# Substitutions in an antibody Fv against ribosomal protein uL22

The target is large ribosomal subunit protein uL22 from Planctomycetota: MKFYAIHKYARITPRKARYVVDMIRNKTANEALEILATVPKRASYFVKKVLNSAVANAAQQEGIKLGNLFVREAKVHGGPTLKRYRPGPMGRAMGILKHTSHIEITLVEKAPEVEKPKDKAAKAKKDQKAETKKDKRGE

The starting Fv, numbered sequentially along each chain, is: VH: QVQLQQSGAELSKPGASVKMSCKASGYTFTNREMHWIKQRPGQGLEWIGYIALERGETEYNQNFKDKATLTADKSSSTAYMELSSLTSEDSAVYYCARFYKDRQYWGQGTTLTVSS VL: DIQLTQSPSSLAVSAGDNVTMSCKSSQSLLFKVLKISVLAWYQQKPGQSPKLLIYWADKRGSGVPDRFTGSGSGTDFTLTISRVQVEDLAIYYCHQRFSPFTFGGGTKLEIK

Computed backbone of the complex, before any changes:
């Protein structure tokens, strides 16, 4: 099960944001928060905001195992350069490029394996063969 | 209101296998986990594992990984636990349960007796 | 695996007494993002299924009397029962759902 959040138009360069998100990828939510406390506050502010949002989405799930929340994906996309949206003096751009980023975090609960345990898989094949033939006839 | 109805008492011999059921009613059988708990007479509670009812994803206590197999039938809102290679140590009451933040639902328990 | 150690294993008190019991976790149960400890207390009366008393270390479940109080954080947790009543005869379990599932060994409460 996945829990997603995005923060668009973050006023931080993609390079700076990627530096931060790369450190939290594949960490638990607790570990990610601790790591964010050790990095520059501007960069960590935006990533922490996305992390908090993803955790809030996860906390809505009944039965969530909070200690098992891992950052599966942490992505940064380049957003628009804001000079097109910022008025300059006398109708001209001020020569300032305000790079933006879109920051995405996907949390996963440590899901059990989709495939069955080895003993179950072997037994399931045997039982399915017998039950499939029986089900076809008895259905 | 959620109700969990477990299958009846089982009497089995050592070395055999047994499969017990837990049917959920009064609530949508959703992407929620069904947990299984063992309690031997006069003993505490042991978590066996869970199955995510929608997708069939499982997680087991290491002590039960080679003992228990959890399955579910979403169409009948029924979870199953199979115990293999039974020994006298498997004689216990087995509960199915659903755990929420601030509430929980337990089945009535299925008593398994393994006798020579 | 997270181990939960309960103490004492049993205790006997008179009706009206206050009692405390302890649960210690081998690892922190603190979820830092939300600042909660993911520990629950259960009551199991003879012949019955367990019943939730406390969740998130200090929140009472629905319909649980005020005399049941949970406290503690991280690794050390306490259940307090004020003015113990005869119907409080039970085994009390702590239970963690922080990372899969573990139960404590239980504390048996007897009323003299």
């Amino acid at each position: 099960m996945k829990f997603y959040a995005i923060h668009k138009y973050a006023r931080i360069t993609p390079r700076k944001a990627r530096y931060v998100v790369d450190m939290i990828r594949n960490k638990t939510a607790n570990e990610a928060l601790e790591i964010l406390a050790t990095v520059p506050k501007r960069a960590s502010y935006f990533v922490k905001k996305v992390l908090n949002s993803a955790v809030a989405n996860a906390a809505q799930q009944e039965g969530i195992k909070l200690g098992n929340l891992f950052v599966r994906e942490a992505k940064v996309h380049g957003g628009p350069t804001l000079k097109r949206y910022r008025p300059g003096p006398m109708g001209r751009a001020m020569g300032i490029l305000k790079h933006t980023s879109h920051i995405e975090i996907t949390l996963v609960e440590k899901a059990p394996e989709v495939e069955k345990p080895k003993d179950k898989a072997a037994k399931a094949k045997k039982d399915q063969k017998a039950e499939t033939k029986k089900d076809k006839r008895g259905e | 209101q959620v109700q969990l109805q477990q299958s009846g008492a089982e009497l089995s011999k050592p070395g055999a296998s047994v499969k017990m059921s837990c049917k959920a009613s009064g609530y949508t059988f959703t992407n929620r986990e069904m947990h299984w708990i063992k309690q031997r007479p006069g003993q505490g509670l042991e978590w066996i594992g869970y199955i995510a009812l929608e997708r069939g994803e499982t997680e087991y206590n290491q002590n039960f990984k080679d003992k228990a197999t959890l399955t579910a039938d979403k169409s009948s809102s029924t979870a199953y636990m199979e115990l293999s290679s039974l020994t006298s140590e498997d004689s216990a009451v087995y509960y199915c349960a659903r755990f929420y933040k601030d509430r929980q639902y337990w089945g009535q328990g299925t008593t398994l007796t393994v006798s020579s | 695996d997270i181990q939960l150690t309960q103490s004492p294993s049993s205790l006997a008190v008179s009706a009206g007494d206050n009692v405390t019991m302890s649960c210690k976790s081998s690892q922190s149960l603190l979820f830092k993002v939300l600042k909660i400890s993911v520990l629950a207390w259960y009551q199991q009366k003879p012949g019955q299924s367990p019943k939730l008393l406390i969740y998130w270390a200090d929140k009472r479940g629905s319909g649980v009397p005020d005399r049941f109080t949970g406290s503690g954080s991280g690794t050390d947790f306490t259940l307090t029962i004020s003015r113990v009543q005869v119907e409080d005869l039970a085994i009390y379990y702590c239970h963690q759902r922080f990372s899969p599932f573990t139960f404590g060994g239980g504390t048996k409460l007897e009323i003299k």

All structures and binding outcomes here are computed, and none is measured.

## Trial 1: histidine in place of VH Arg32, tryptophan in place of VL Phe98

The predicted effect of this pair on affinity is detrimental, and the starting design remains the parent. In CDR-H1, a salt bridge to target Glu62 becomes a hydrogen bond. In CDR-L3, tryptophan rests against target Leu66 and Gly67 but loses the backbone hydrogen bond to Gly67. The pose shifts, and either loss could be responsible.

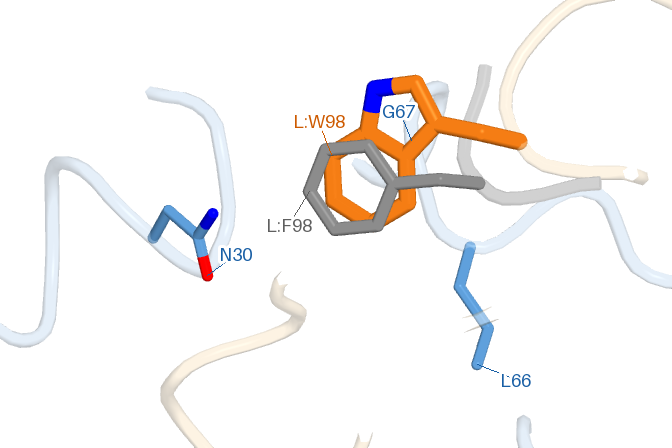
Tryptophan (orange) in place of VL Phe98 (gray), with target Asn30, Leu66 and Gly67 (blue). Each close-up shows one of several predicted models, with close polar atoms joined by dashes; the text counts only contacts that most of the models share.

## Trial 2: tyrosine in place of VL Lys32

With this substitution, binding would probably be severely compromised, so the parent stands. The CDR-L1 lysine lies against target Asn30 and forms a salt bridge with Glu34, which neutral tyrosine cannot reproduce. The variant cannot be placed reliably on the target, so blaming the lost charge is an inference.

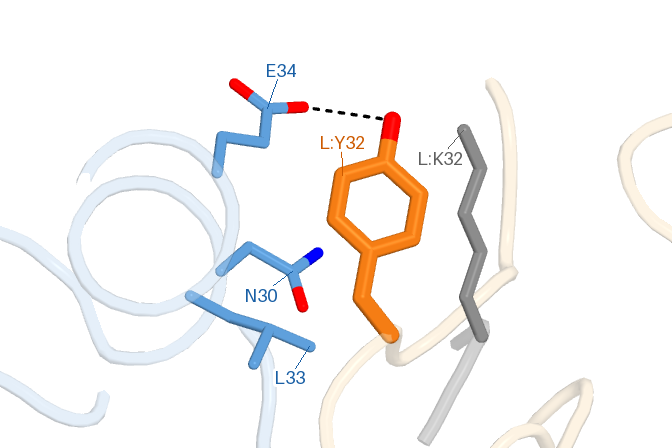
Tyrosine in place of VL Lys32, with target Asn30, Leu33 and Glu34.

## Trial 3: serine in place of VH Gly26, proline in place of VL Val33

This mutant is predicted to be affinity-enhancing and becomes the parent. Proline covers the same nonpolar helical patch as valine, target Ala29, Leu33 and Val55, while VH position 26 makes no lasting contact. The pose shifts, adding a salt bridge between VH Glu57 and target Lys110. Proline may stiffen CDR-L1 favorably, but its contribution is not isolated.

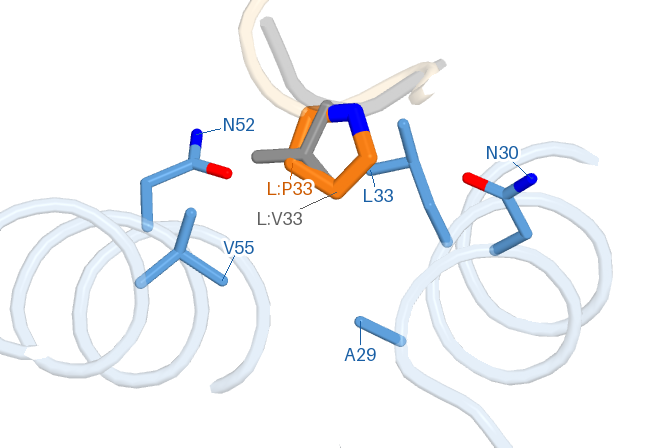
Proline in place of VL Val33, with target Ala29, Leu33 and Val55.

## Trial 4: glutamine in place of VL Pro33, tyrosine in place of VL Phe101

For this variant, the modelled interface binds far worse, and neither substitution is retained. Glutamine brings a polar amide to proline's nonpolar patch, and tyrosine adds a hydroxyl to a CDR-L3 ring that lies against target Lys65. Either group could be costly to bury, but no dependable pose emerges to show the new contacts.

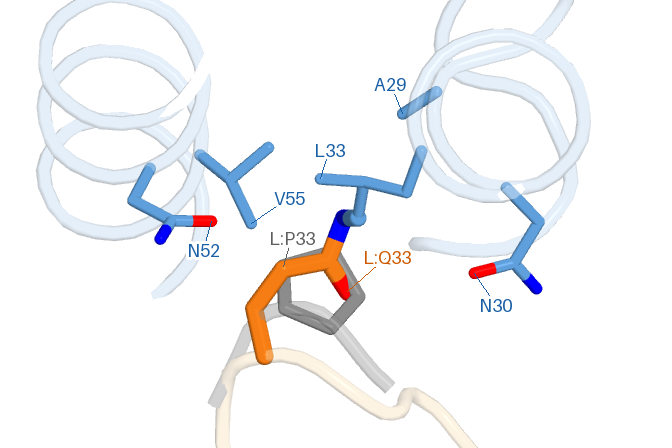
Glutamine in place of VL Pro33, with target Ala29, Leu33 and Val55.

## Trial 5: isoleucine in place of VH Arg32, leucine in place of VH Ala52

This variant brings no clear predicted gain or loss, leaving the parent unchanged. The arginine, by now hydrogen-bonded to the backbone of target Glu62, gives way to an isoleucine that only grazes it. VH Arg98 takes over the Glu62 salt bridge from VH Arg103, which may cushion the change. Neither residue at position 52 in CDR-H2 engages the target steadily.

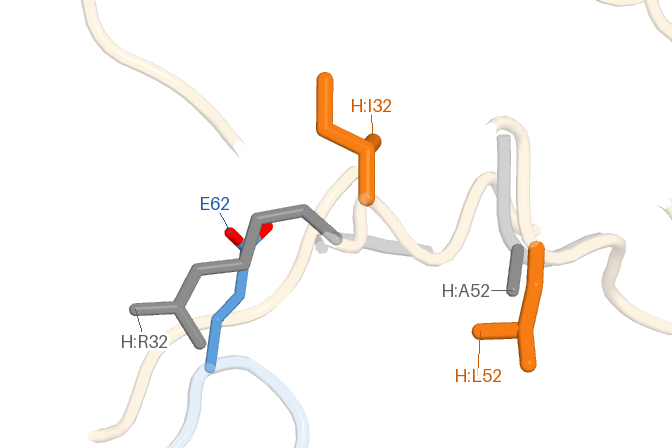
Isoleucine in place of VH Arg32 and leucine in place of VH Ala52, with target Glu62 and the parent overlaid on the new pose.

## Trial 6: leucine in place of VL Phe31, threonine in place of VL Ile36

Little effect on affinity is expected from this CDR-L1 pair, and the parent is kept. Leucine holds target Val55 and Leu66 but gives up Ala29 and Leu69, while threonine loses isoleucine's contact with Leu66. In the shifted pose, new packing, including VL Pro33 against target Asn52, may compensate.

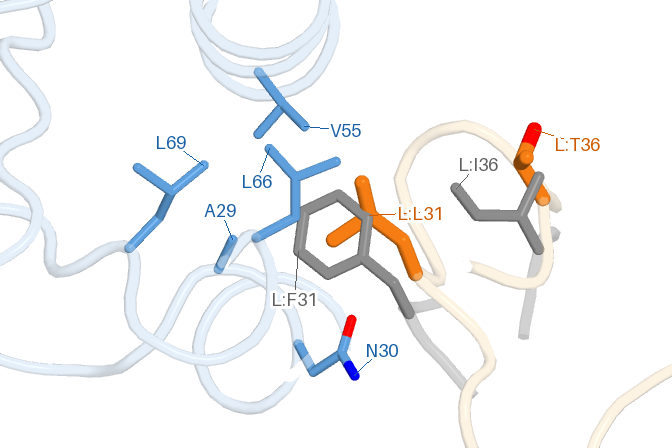
Leucine in place of VL Phe31 and threonine in place of VL Ile36, with target Ala29, Val55, Leu66 and Leu69.

## Trial 7: isoleucine in place of VH Met34, glutamine in place of VH Lys101

With these substitutions, binding would probably be improved, and both pass into the parent. In CDR-H3, lysine skims target Glu62 and Gly63, whereas glutamine brushes Ala59, Ile64 and Leu66, nonpolar neighbors that may better tolerate an uncharged side chain. VH position 34 has no steady contact but could influence the pose, which shifts as VH Arg98 replaces VH Arg103 in pairing with target Glu62. Neither substitution can be credited alone.

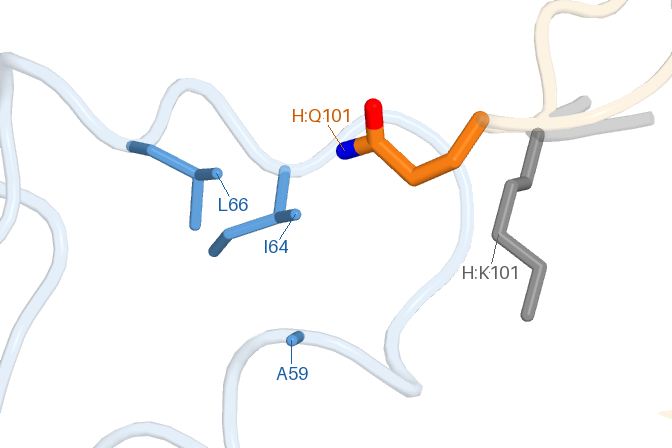
Glutamine in place of VH Lys101, with target Ala59, Ile64 and Leu66.

## Trial 8: tyrosine in place of VL Leu30

Prediction classes this mutant as affinity-enhancing, making it the new parent. Both residues hydrogen-bond to target Asn30 through the CDR-L1 backbone. Elsewhere, some packing against target Gly63 and Lys65 is lost, so the contacts do not explain the gain.

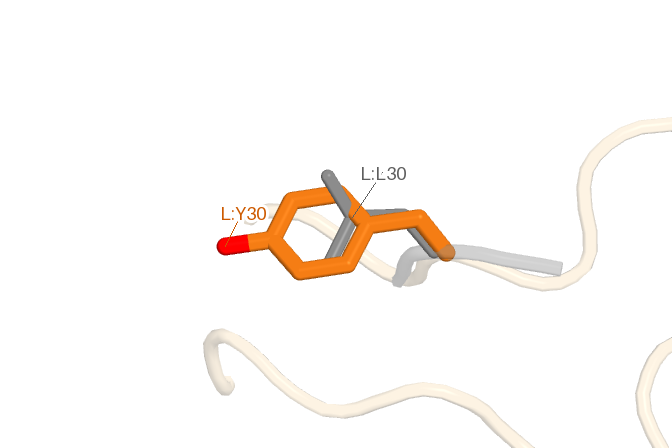
Tyrosine in place of VL Leu30, with no target residue near enough to draw.

## Trial 9: phenylalanine in place of VL Arg97, serine in place of VL Pro100

The modelled interface of this CDR-L3 variant binds much as before, so the parent stays. Phenylalanine settles against target Ile64, which arginine only brushes, but serine loosens proline's contact with Lys65. VH Gln101 gains a hydrogen bond while VH Asn31 loses one, so gains and losses may cancel.

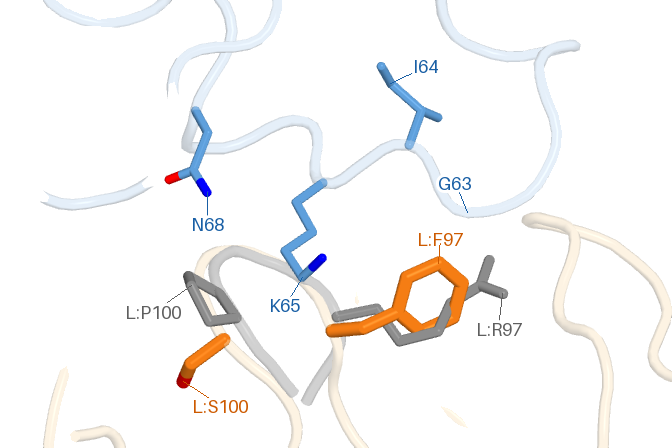
Phenylalanine in place of VL Arg97 and serine in place of VL Pro100, with target Ile64 and Lys65.

## Trial 10: tyrosine in place of VL Phe31

This variant is predicted to bind far worse and is dropped. The ring still meets target Ala29, Val55 and Leu66, and tyrosine even adds a hydrogen bond to the Leu66 backbone. Since leucine appears tolerated here, the site probably prefers nonpolar groups, and the new bond may not repay the cost of stripping water from the hydroxyl.

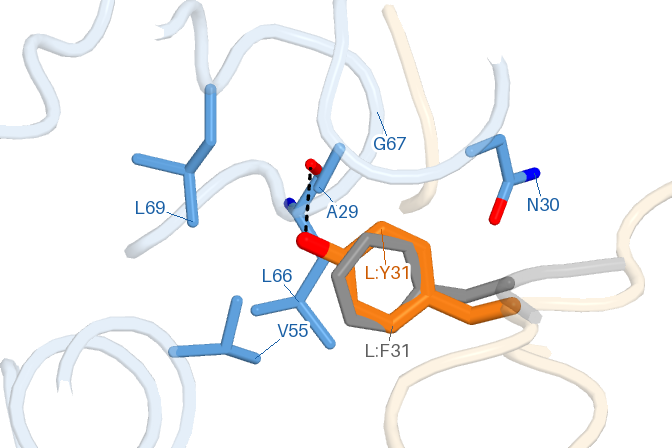
Tyrosine in place of VL Phe31, with target Ala29, Val55 and Leu66.

## Trial 11: methionine in place of VH Arg55, glutamine in place of VL Pro100

The computed effect on affinity is detrimental, and the pair is set aside. In CDR-H2, methionine loses arginine's packing against target Met1, while in CDR-L3 glutamine only skirts Lys65, against which proline rests. VH Asn31 also releases target Met1 and Gln61. The tolerance of serine at VL position 100 hints that losing Met1 matters, without establishing it.

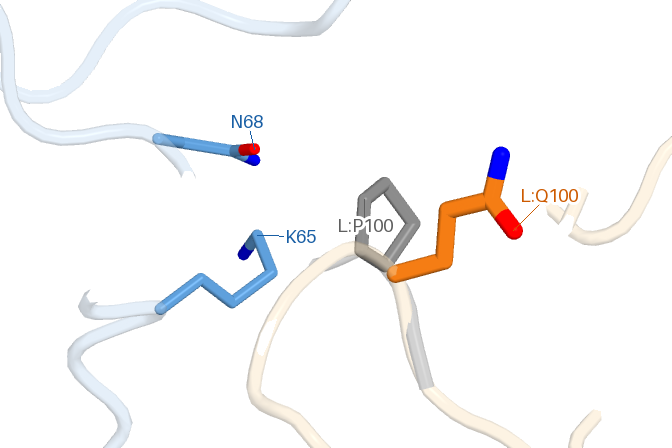
Glutamine in place of VL Pro100, with target Lys65 and Asn68.

## Trial 12: asparagine in place of VH Tyr27, valine in place of VH Arg98

Binding would probably be greatly compromised by these substitutions, so neither is carried forward. Short, neutral valine loses arginine's packing and salt bridge with target Glu62. The pose shifts, and neighboring VH Phe99 loses its backbone hydrogen bond to target Gly63. The missing charge is a plausible cause, although VH Tyr27, without steady target contact, may support the shape of CDR-H1.

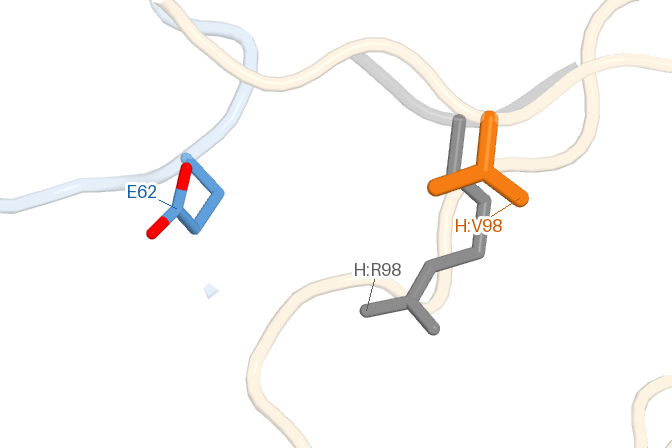
Valine in place of VH Arg98, with target Glu62.

## Trial 13: methionine in place of VH Glu33, histidine in place of VL Pro33

This mutant is predicted to be strongly affinity-reducing, and the parent stands. Methionine removes a CDR-H1 negative charge near target Glu109 and gains contact with Glu62 and Gly63. Histidine keeps proline's partners and reaches target Leu51, but VL Leu34 leaves target Val55. A larger, polar ring may suit this patch poorly despite the added contacts, though the two effects cannot be separated.

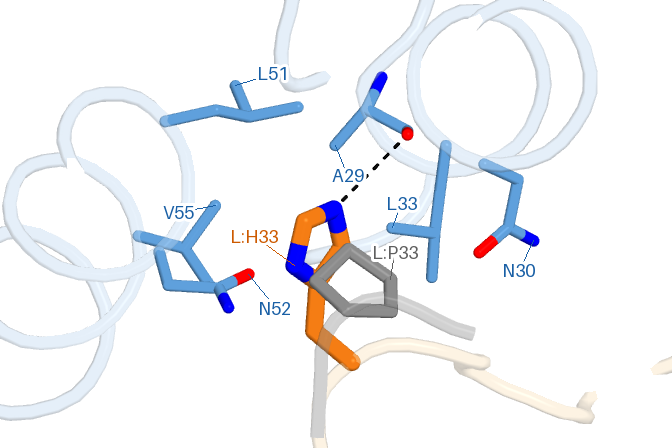
Histidine in place of VL Pro33, with target Ala29, Leu33, Leu51 and Val55.

## Trial 14: phenylalanine in place of VH Tyr27, isoleucine in place of VL Leu34

For this variant, the interface is predicted to bind far worse, and the parent is retained. Leucine sits against target Val55, whereas isoleucine only grazes Val55 and Leu66, perhaps because branching nearer the backbone spoils the fit. VH position 27 again lacks steady contact, but an indirect effect remains possible.

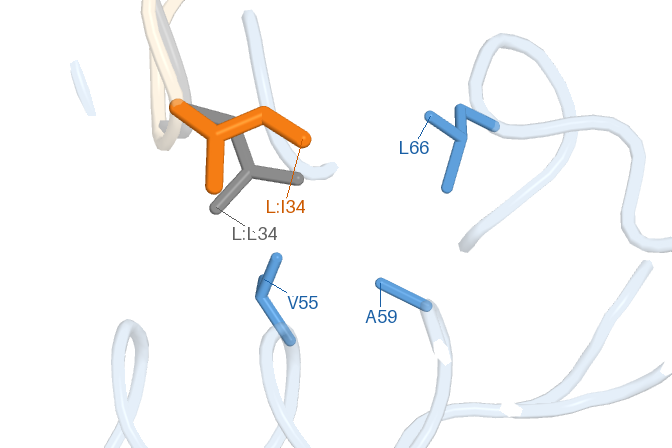
Isoleucine in place of VL Leu34, with target Val55, Ala59 and Leu66.

## The resulting design and the target's preferences

The best design comes from trial 8 and is predicted to bind far better than the start. It carries Ser26, Ile34 and Gln101 in VH, and Tyr30 and Pro33 in VL: VH: QVQLQQSGAELSKPGASVKMSCKASSYTFTNREIHWIKQRPGQGLEWIGYIALERGETEYNQNFKDKATLTADKSSSTAYMELSSLTSEDSAVYYCARFYQDRQYWGQGTTLTVSS VL: DIQLTQSPSSLAVSAGDNVTMSCKSSQSLYFKPLKISVLAWYQQKPGQSPKLLIYWADKRGSGVPDRFTGSGSGTDFTLTISRVQVEDLAIYYCHQRFSPFTFGGGTKLEIK

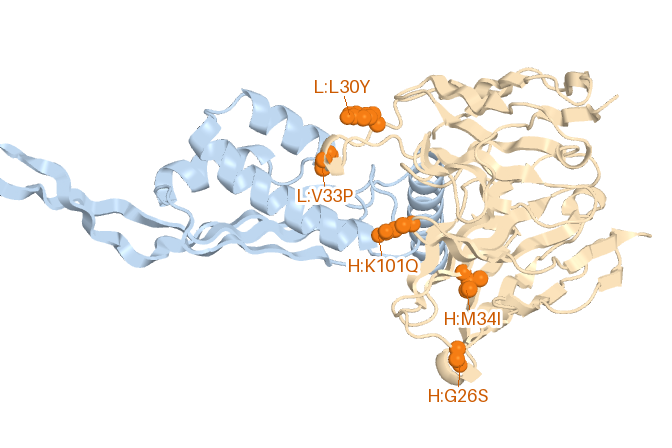
The final complex, with the target pale blue, the binder pale orange and the substituted side chains as orange spheres.

The predictions favor a closely fitted, nonpolar CDR-L1, with VL Phe31, Pro33 and Leu34 covering target Ala29, Leu33, Val55 and Leu66, and with tyrosine at VL position 30. They also favor complementary charges: VL Lys32 with target Glu34, VH Arg98 with target Glu62, and VH Glu59 with target Lys65, although this last pair is not tested directly. Backbone hydrogen bonds from VH Phe99 and VL Phe98 hold the target loop at Gly63 and Gly67.

The predictions most clearly disfavor tyrosine at VL position 31 or 32. Less certainly, because the evidence comes from paired substitutions, they argue against larger polar residues at VL position 33, isoleucine at VL position 34, and removal of VH Arg98 or VH Tyr27.